# Swaps in a helical minibinder against a SnoaL-like domain

The starting design is a 68-residue minibinder that sits against a SnoaL-like domain-containing protein from Actinomycetota. Every structure and every verdict on binding here comes from computation, with no experimental measurement behind it.

Target sequence, possibly one domain of the protein: MGPYEKIIRSYFNACSEGEDTDISAHFSDDATIFDTNHPPVVGKPEIGVFWLKIRSKWQNAKWFVHRVVEDGETAAIEWAMTGDSQETSFVIHGSEHYEFKDGLIFEIRQYWTFDPSNLGGGLISYPYGESGRLGDESFD

Starting binder sequence: MKELFEEMLKRLKRLIKISEGSKDEEIRKLAKEVYKIAKEFEDDGVGSDEDVIILIKIYKKAIIDLII

Computed backbone of the complex, before any changes:
């Protein structure tokens, strides 16, 4: 496992389980998250608070890293976020790109969609969770 | 166009139902507001191109406001 994959997986674990300061500890002071669905989140403490806010909206909210590819001080990943509402569960699948500076996350560019008619989310007809596929714990 | 209108309305209603189960009171309030709009389209909409454009705009905004 490369050094940037370790950082990303630690960051995702902090999003699922940590405090806002555990999340923000992965970021440079002036880091920015760009996203396809909302305005940028700018700044280390703001990023920490942002993810805690999202986590608090849903029962059992959790983030997963499926795949990491790193090259120099950059990385690309595929990920999932799951959440429960009273009567149903949903999954959001996405991909994002990282720029690192001095061992800290400086920029993330996040791409995702959500289709409420397909609560399994993500790639159409992809066999999530099957052996050797995204969502299989031994593969991720 | 009527088929696209009905599909977009169905997707919006399902997003509303998910959002009504949120732990966040503001999301639940927004879901109720969006539900009133969706109901209005269900009762009075004719599935015109203009109706479909409005539903697409509401759906895009609802994803941002209700899920994020």
């Amino acid at each position: 496992m490369g050094p940037y994959e370790k950082i990303i997986r630690s960051y995702f674990n902090a999003c699922s389980e940590g405090e806002d300061t555990d999340i923000s500890a992965h970021f440079s002071d002036d880091a920015t998250i760009f996203d396809t669905n909302h305005p940028p989140v700018v700044g280390k403490p703001e990023i920490g608070v942002f993810w805690l806010k999202i986590r608090s909206k849903w029962q059992n909210a959790k983030w997963f890293v499926h795949r990491v590819v790193e090259d120099g001080e950059t990385a690309a990943i595929e990920w999932a976020m799951t959440g429960d509402s009273q009567e149903t569960s949903f999954v959001i699948h996405g991909s994002e790109h990282y720029e690192f500076k001095d061992g800290l996350i400086f920029e993330i560019r996040q791409y995702w969609t959500f289709d409420p008619s397909n609560l399994g989310g993500g790639l159409i007809s992809y066999p999530y969770g099957e052996s050797g596929r995204l969502g299989d714990e031994s593969f991720d | 166009m009527k088929e696209l209108f009905e599909e977009m309305l169905k997707r919006l209603k399902r997003l509303i139902k998910i959002s009504e189960g949120s732990k966040d009171e503001e999301i639940r309030k927004l879901a109720k507001e969006v539900y009133k709009i969706a109901k209005e389209f269900e009762d009075d909409g004719v599935g015109s191109d203009e109706d479909v454009i409005i539903l697409i705009k509401i759906y895009k905004k609802a994803i941002i406001d209700l899920i994020i």

The binder's helix 1 lays R14, L15 and I18 around target P116, with I18 also reaching target W58 and F90. The following loop, S22 to D24, lies along target K57, W58 and Q59. Helix 3 and the terminal I68 meet a largely aromatic surface that includes target F50, W112 and F114.

Each step applies one or two swaps to the baseline, the best binder so far. Swaps are carried forward only when they improve on it.

## Step 1: L15R/S22G

Binder L15 rests against target F114 and P116, while binder S22 hydrogen-bonds to the backbone of target K57 and touches W58. According to the prediction, L15R/S22G makes the binder worse at holding the target, and the baseline stays. The variant cannot be placed reliably. A charge on a nonpolar patch or the loss of serine's hydroxyl could each be responsible.

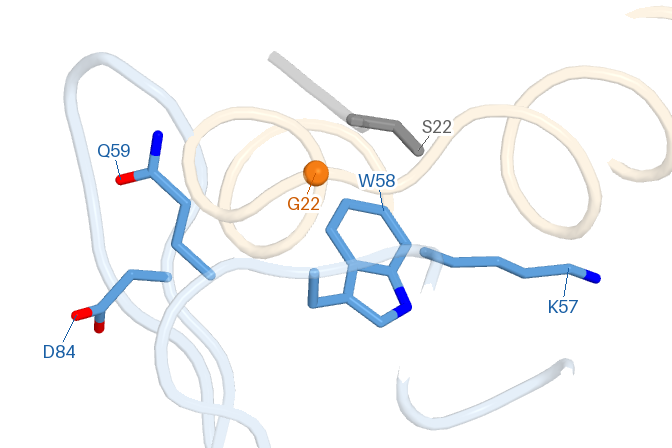
S22G overlaid on the baseline pose near target K57, W58 and Q59, with the old side chain gray, the new residue orange and target residues blue. The close-ups each come from a single predicted structure, whose polar contacts are dashed; the text follows the consensus of the predictions, so the two can differ.

## Step 2: I68F

Binder I68 contacts target H38, F50 and W112, and its backbone hydrogen-bonds to target K57. With I68F, predicted binding holds level, so isoleucine stays. The ring's contacts are uncertain because the pose is, but extra aromatic bulk brings no evident benefit.

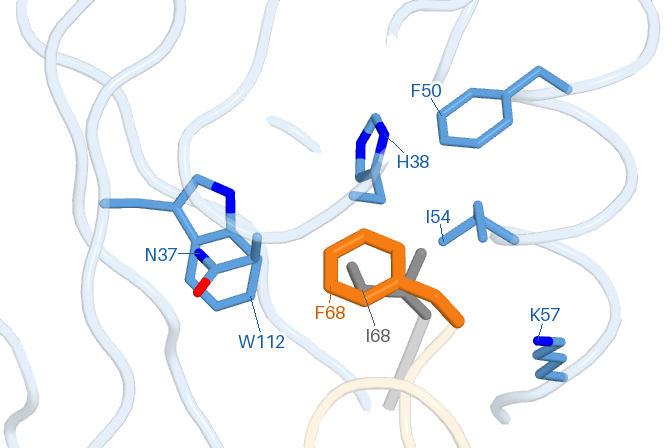
I68F among target H38, F50, I54 and W112.

## Step 3: S22V

This swap replaces only binder S22, with its hydrogen bond to target K57 and contact with W58. Against the target, the S22V variant is predicted to perform worse than the baseline, and it is dropped. No dependable pose emerges. Valine has no hydroxyl and is branched, so it probably gives up the bond and may crowd the loop.

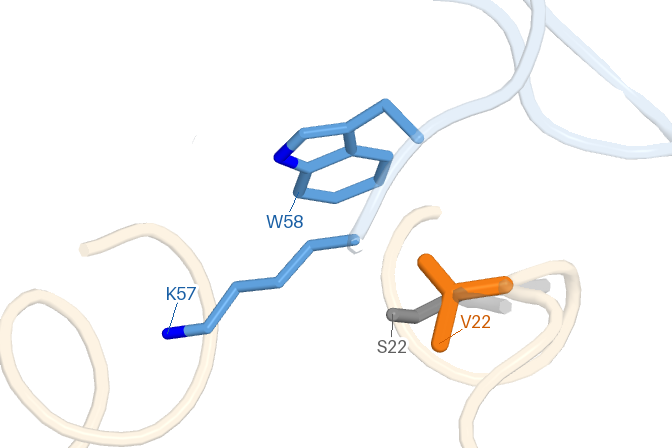
S22V beside target K57 and W58.

## Step 4: R11A/S22L

Binder R11 only grazes target D115, P116 and S117, while binder S22 bonds to the backbone of target K57. The computed result for R11A/S22L is a regression from the baseline, and neither swap is kept. The binder's placement is uncertain. Leucine cannot supply serine's side-chain bond, a plausible cause, though R11A may contribute.

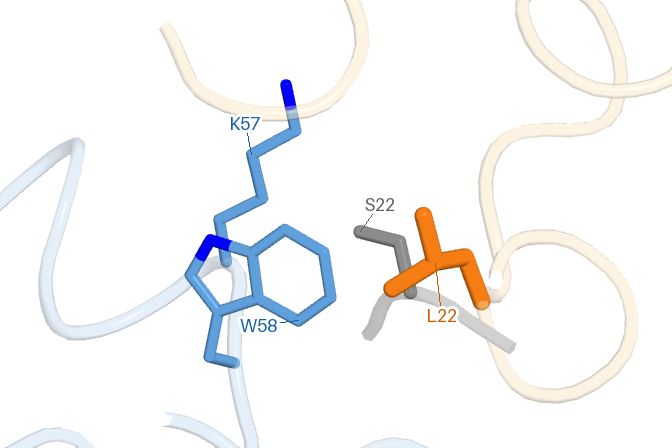
S22L beside target K57 and W58.

## Step 5: K23L

Binder K23 lies against target K57, W58 and Q59 and shares a backbone-to-backbone hydrogen bond with K57. The prediction is that K23L makes the binder better at holding the target, and it joins the baseline. Leucine keeps the same bond and neighbors, so the contacts alone do not explain the gain. A nonpolar side chain may sit more comfortably than a positive one beside the target's lysine and tryptophan.

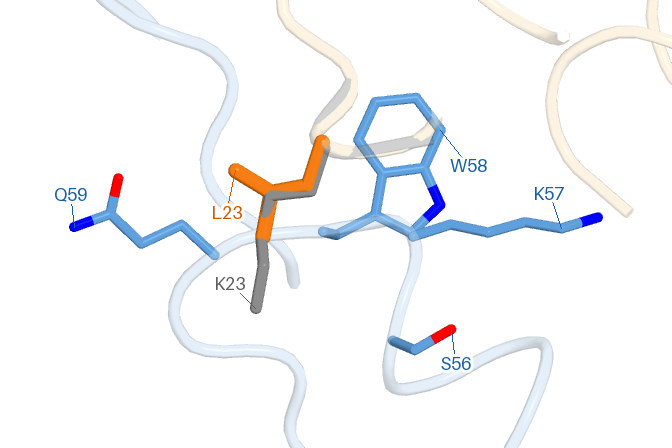
K23L alongside target S56, K57, W58 and Q59.

## Step 6: R14V/S22Y

In this baseline, binder R14 leans on target P116, and binder S22 still engages target K57 and W58. With R14V/S22Y, modelled binding worsens sharply, and both swaps are discarded. There is no trustworthy pose to inspect. Tyrosine may be much too long to put its hydroxyl where serine does, but its effect cannot be separated from valine's.

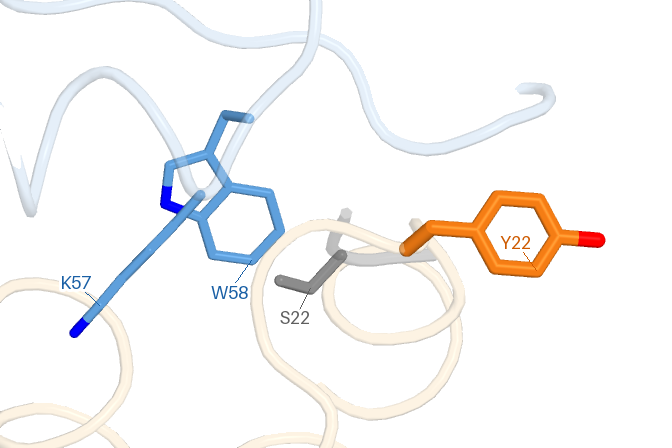
S22Y overlaid on the baseline pose beside target K57 and W58.

## Step 7: S22T/D24P

Binder S22 and D24 both meet target K57, the serine through its hydrogen bond. The S22T/D24P variant is predicted to perform far worse than the baseline and is set aside. Its position on the target is unresolved. Threonine retains a hydroxyl but adds a methyl group, and proline restricts the backbone, so either could distort the loop.

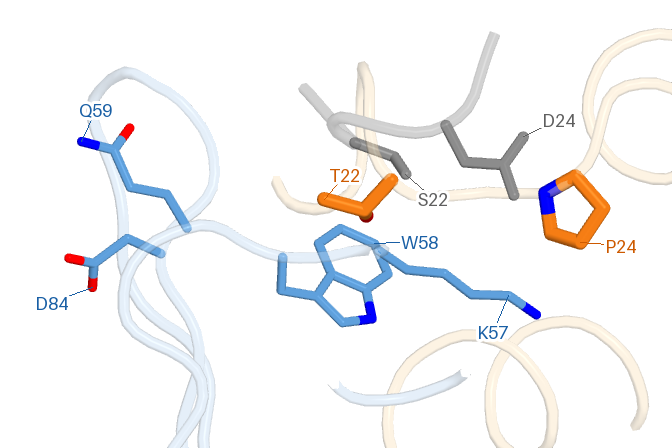
S22T/D24P overlaid on the baseline pose near target K57, W58 and Q59.

## Step 8: R11H

Binder R11 forms a salt bridge with target D115 in the current baseline. The computed result for R11H is essentially no change, so arginine stays. Histidine touches target S117 instead, and binder Y59 loses its hydrogen bond to the backbone of target F114. The salt bridge appears dispensable, as charge pairs open to water often are.

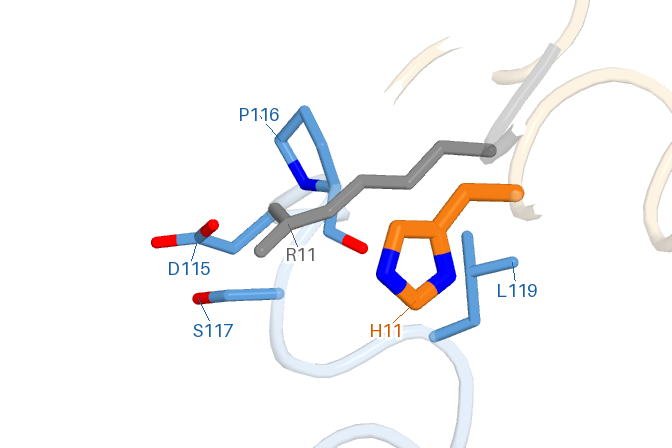
R11H near target D115, P116 and S117.

## Step 9: E7D

Binder E7 just brushes target S117. According to the prediction, E7D leaves the binder no better or worse at holding the target, and it is not adopted. Aspartate carries the same charge on a shorter side chain and makes no lasting target contact, which suggests a peripheral position.

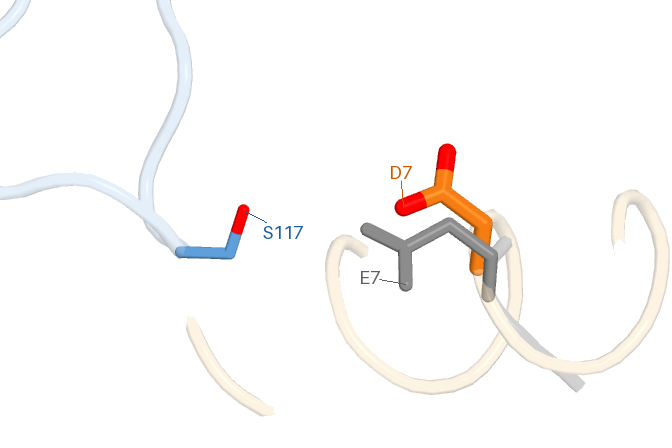
E7D near target S117.

## Step 10: R14K

Binder R14 rests on target P116. With R14K, predicted binding holds, and the baseline is unchanged. Lysine touches target P116 and S117, and binder I18 picks up target F114. One long, positive side chain seems to stand in for the other, and the added contacts bring no clear advantage.

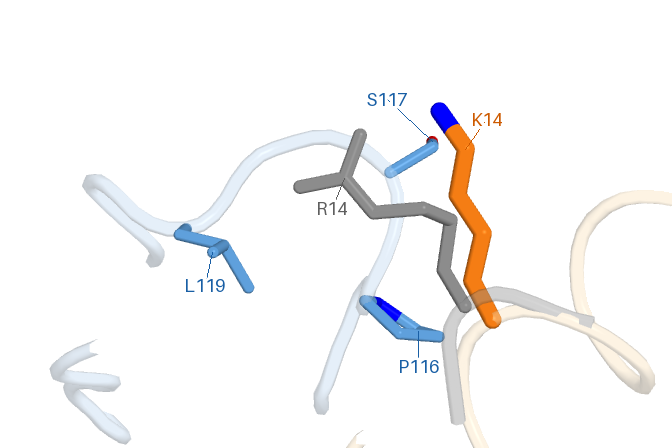
R14K near target P116, S117 and L119.

## Step 11: I18H

Binder I18 nestles among target W58, F90 and P116, with a backbone hydrogen bond to target S85. In the model, the I18H variant performs far worse than the baseline, so isoleucine remains. The variant has no reliable pose. The likely reason is that a polar ring suits this hydrophobic patch much less well than an aliphatic side chain does.

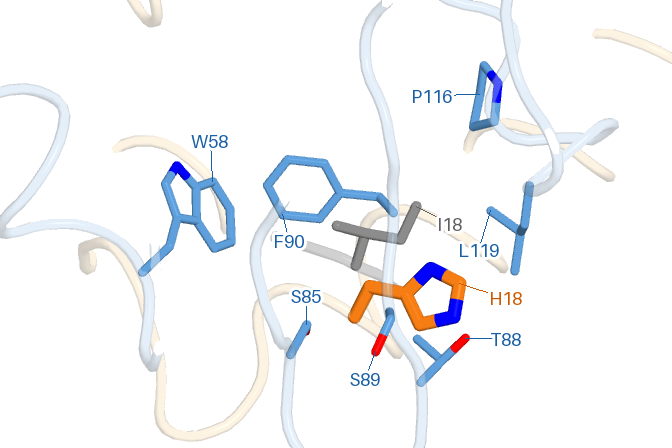
I18H overlaid on the baseline pose among target W58, S85, F90 and P116.

## Step 12: G21L

Binder G21, at the end of helix 1, makes only glancing contact with target W58, S85 and Q86. G21L comes out as a large predicted regression from the baseline and is dropped. Its contacts cannot be assigned with confidence. Glycine may allow a close approach, or a turn out of the helix, that leucine prevents.

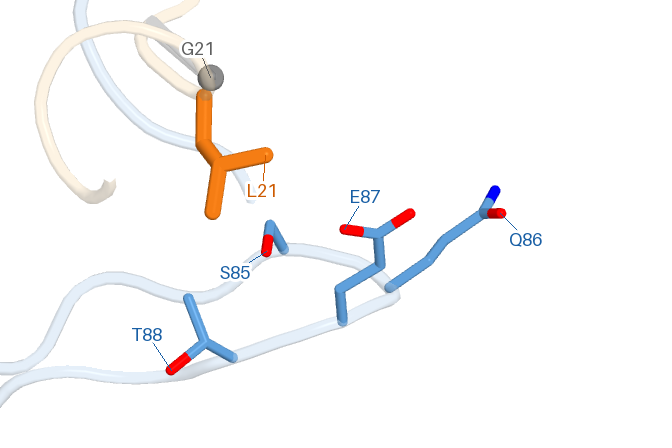
G21L beside target S85, Q86, E87 and T88.

## Step 13: R14A/L66M

Binder R14 lies on target P116, and binder L66 in helix 3 scarcely reaches target W58. By the prediction, R14A/L66M makes the binder better at holding the target, and both swaps enter the baseline.

Alanine touches target P116 and S117, while methionine settles against target W58 and F114. Binder R11 gains packing against target D115, and binder L15 loses target F114. A small residue may let helix 1 sit more snugly, and flexible methionine may reach the aromatic rings more easily, but neither swap is tested alone.

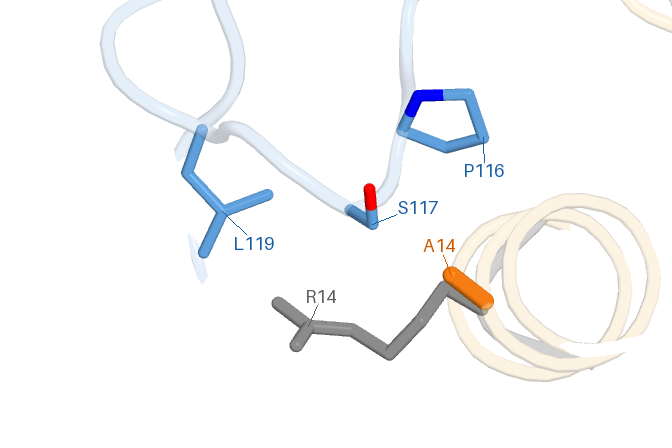
R14A near target P116, S117 and L119.

## Step 14: I63F

Binder I63, in helix 3, contacts target W112 and F114. With I63F, predicted binding improves, and the swap is carried forward. Phenylalanine keeps both neighbors and adds target N37. Its broad ring probably covers this aromatic surface better, enough to offset losses elsewhere: binder I18 parts from target F90 and P116, and binder Y59 loses its bond to the backbone of target F114.

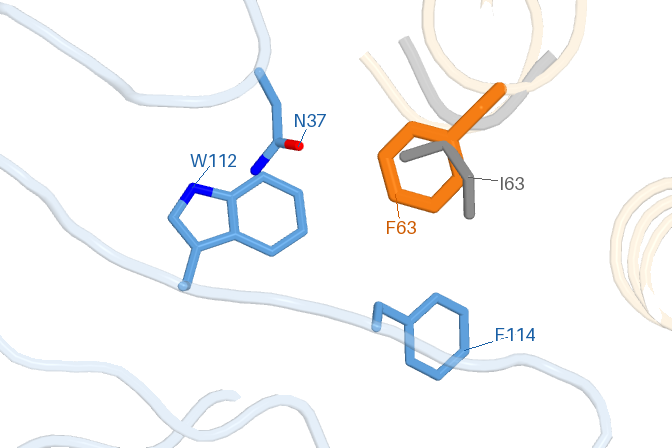
I63F with target N37, W112 and F114.

## Step 15: I64K

Binder I64 now only skims target N37. The I64K variant is predicted to perform on par with the baseline and is not kept. Lysine finds no steady partner on the target and probably points into solvent, where a charge costs little.

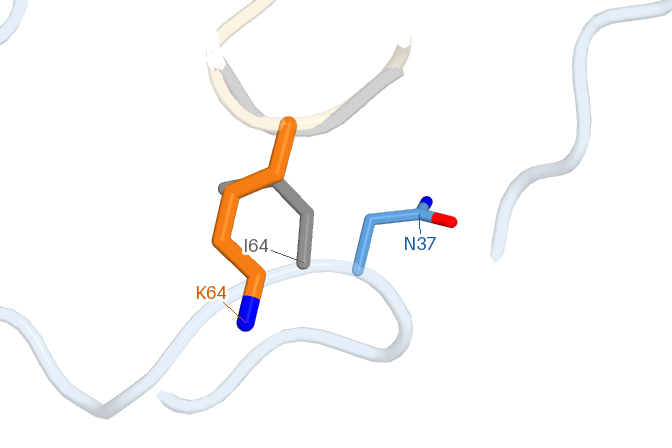
I64K near target N37.

## Step 16: S22T/L23D

Binder S22 and L23 both hydrogen-bond to the backbone of target K57 and touch W58, and the leucine also reaches target Q59. For S22T/L23D, the computed outcome is a large regression, so the baseline stands. No pose can be trusted. Aspartate removes nonpolar surface and threonine may crowd the serine's site. Both threonine variants fare badly, but each carries a second swap.

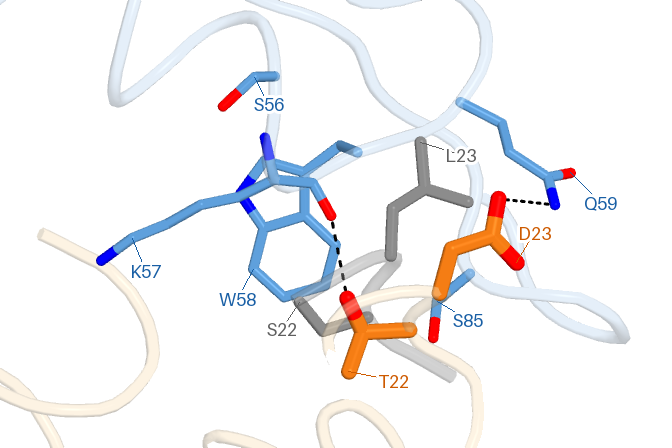
S22T/L23D near target K57, W58, Q59 and S85.

## Step 17: I18L/I27V

Binder I18 now touches target W58 and L119 and bonds through its backbone to target S85. Binder I27, in helix 2, rests against target K57. According to the prediction, I18L/I27V improves the binder's hold on the target, and the pair joins the baseline.

Leucine keeps the backbone bond and contacts target W58, S85, F90 and F114. Valine still meets target K57, which binder D24 also regains. Leucine's different branching plausibly fits the aromatic cluster better, although I27V may share the credit.

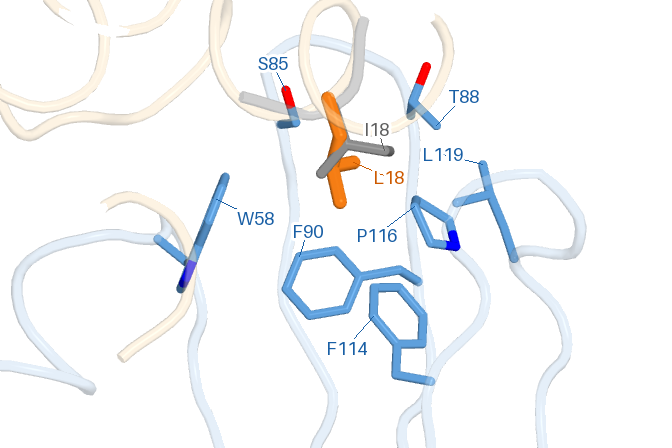
I18L among target W58, S85, F90 and F114.

## Step 18: R11I

Binder R11 lies against target D115 and forms a salt bridge with it. With R11I, modelled binding holds steady, and arginine is retained. Isoleucine touches target P116 instead. Binder K10 loses target S117, and binder E7 no longer sits close to the like charge of target D115. These changes may cancel, and as with R11H the salt bridge looks optional.

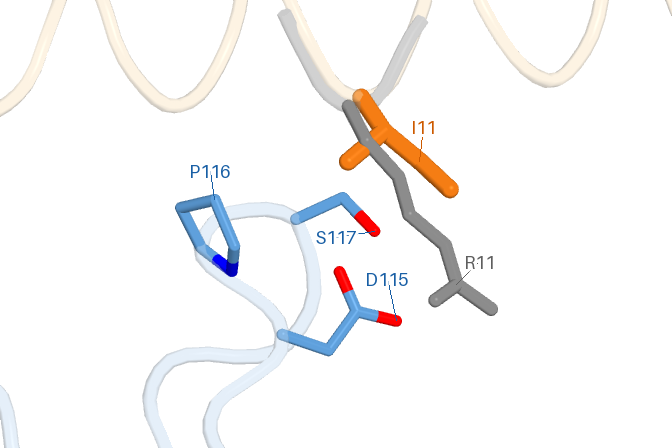
R11I near target D115, P116 and S117.

## Step 19: R11K/I68H

Binder R11 pairs with target D115, while binder I68 sits against target H38, F50, I54 and W112. The R11K/I68H variant is predicted to perform worse than the baseline, and neither swap is kept.

Lysine preserves the salt bridge. Histidine keeps the backbone bond to target K57 but loses target F50. Binder I67 also leaves target W58, and binder E7 and K10 lose the same contacts as with R11I. Since position 11 tolerates other swaps, polar histidine on a hydrophobic surface is the likelier cause, though it is not isolated.

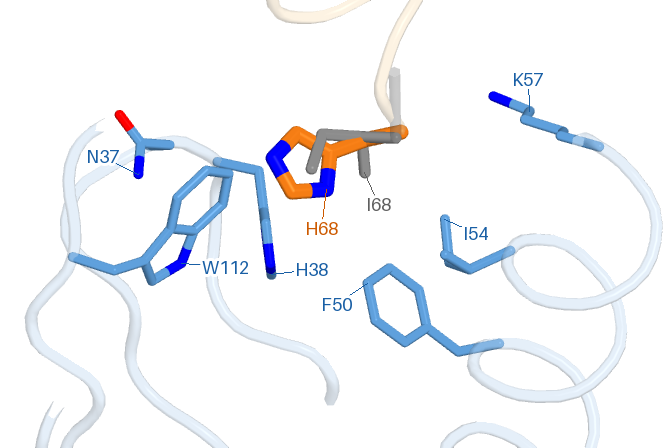
I68H among target H38, F50, I54 and W112.

## The final design: R14A/I18L/K23L/I27V/I63F/L66M

The best design is the baseline set in step 17. It is predicted to bind far better than the starting design, and its interface is modelled with confidence.

Final binder sequence: MKELFEEMLKRLKALIKLSEGSLDEEVRKLAKEVYKIAKEFEDDGVGSDEDVIILIKIYKKAFIDMII

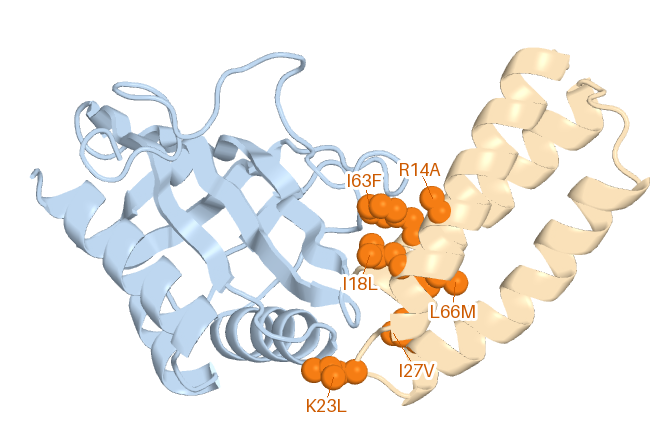
The whole final complex, with the target pale blue, the binder pale orange and side chains that differ from the start as orange spheres.

## What this target wants from a binder

The predictions favor nonpolar side chains against the target's aromatic residues. Binder position 18 suits an aliphatic residue, with leucine reaching target W58, F90 and F114. Position 63 does better with phenylalanine against target W112 and F114, and position 68 accepts isoleucine or phenylalanine. Alanine at 14 and methionine at 66 are favored as a pair, although M66 is not among the final design's steady contacts.

They also favor a binder loop fitted closely to target K57 and W58: glycine at 21 leading into it, serine at 22 bonding to the target backbone, and leucine at 23. Every variant that replaces S22 is predicted to bind worse, though only S22V tests the position alone.

Binder positions 7, 11 and 64 tolerate the single swaps tried but gain nothing from them. The predictions argue against bulk at 21, replacing serine at 22 and a polar ring at 18. More tentatively, because the evidence comes from paired swaps, they also disfavor arginine at 15, aspartate at 23, proline at 24 and histidine at 68.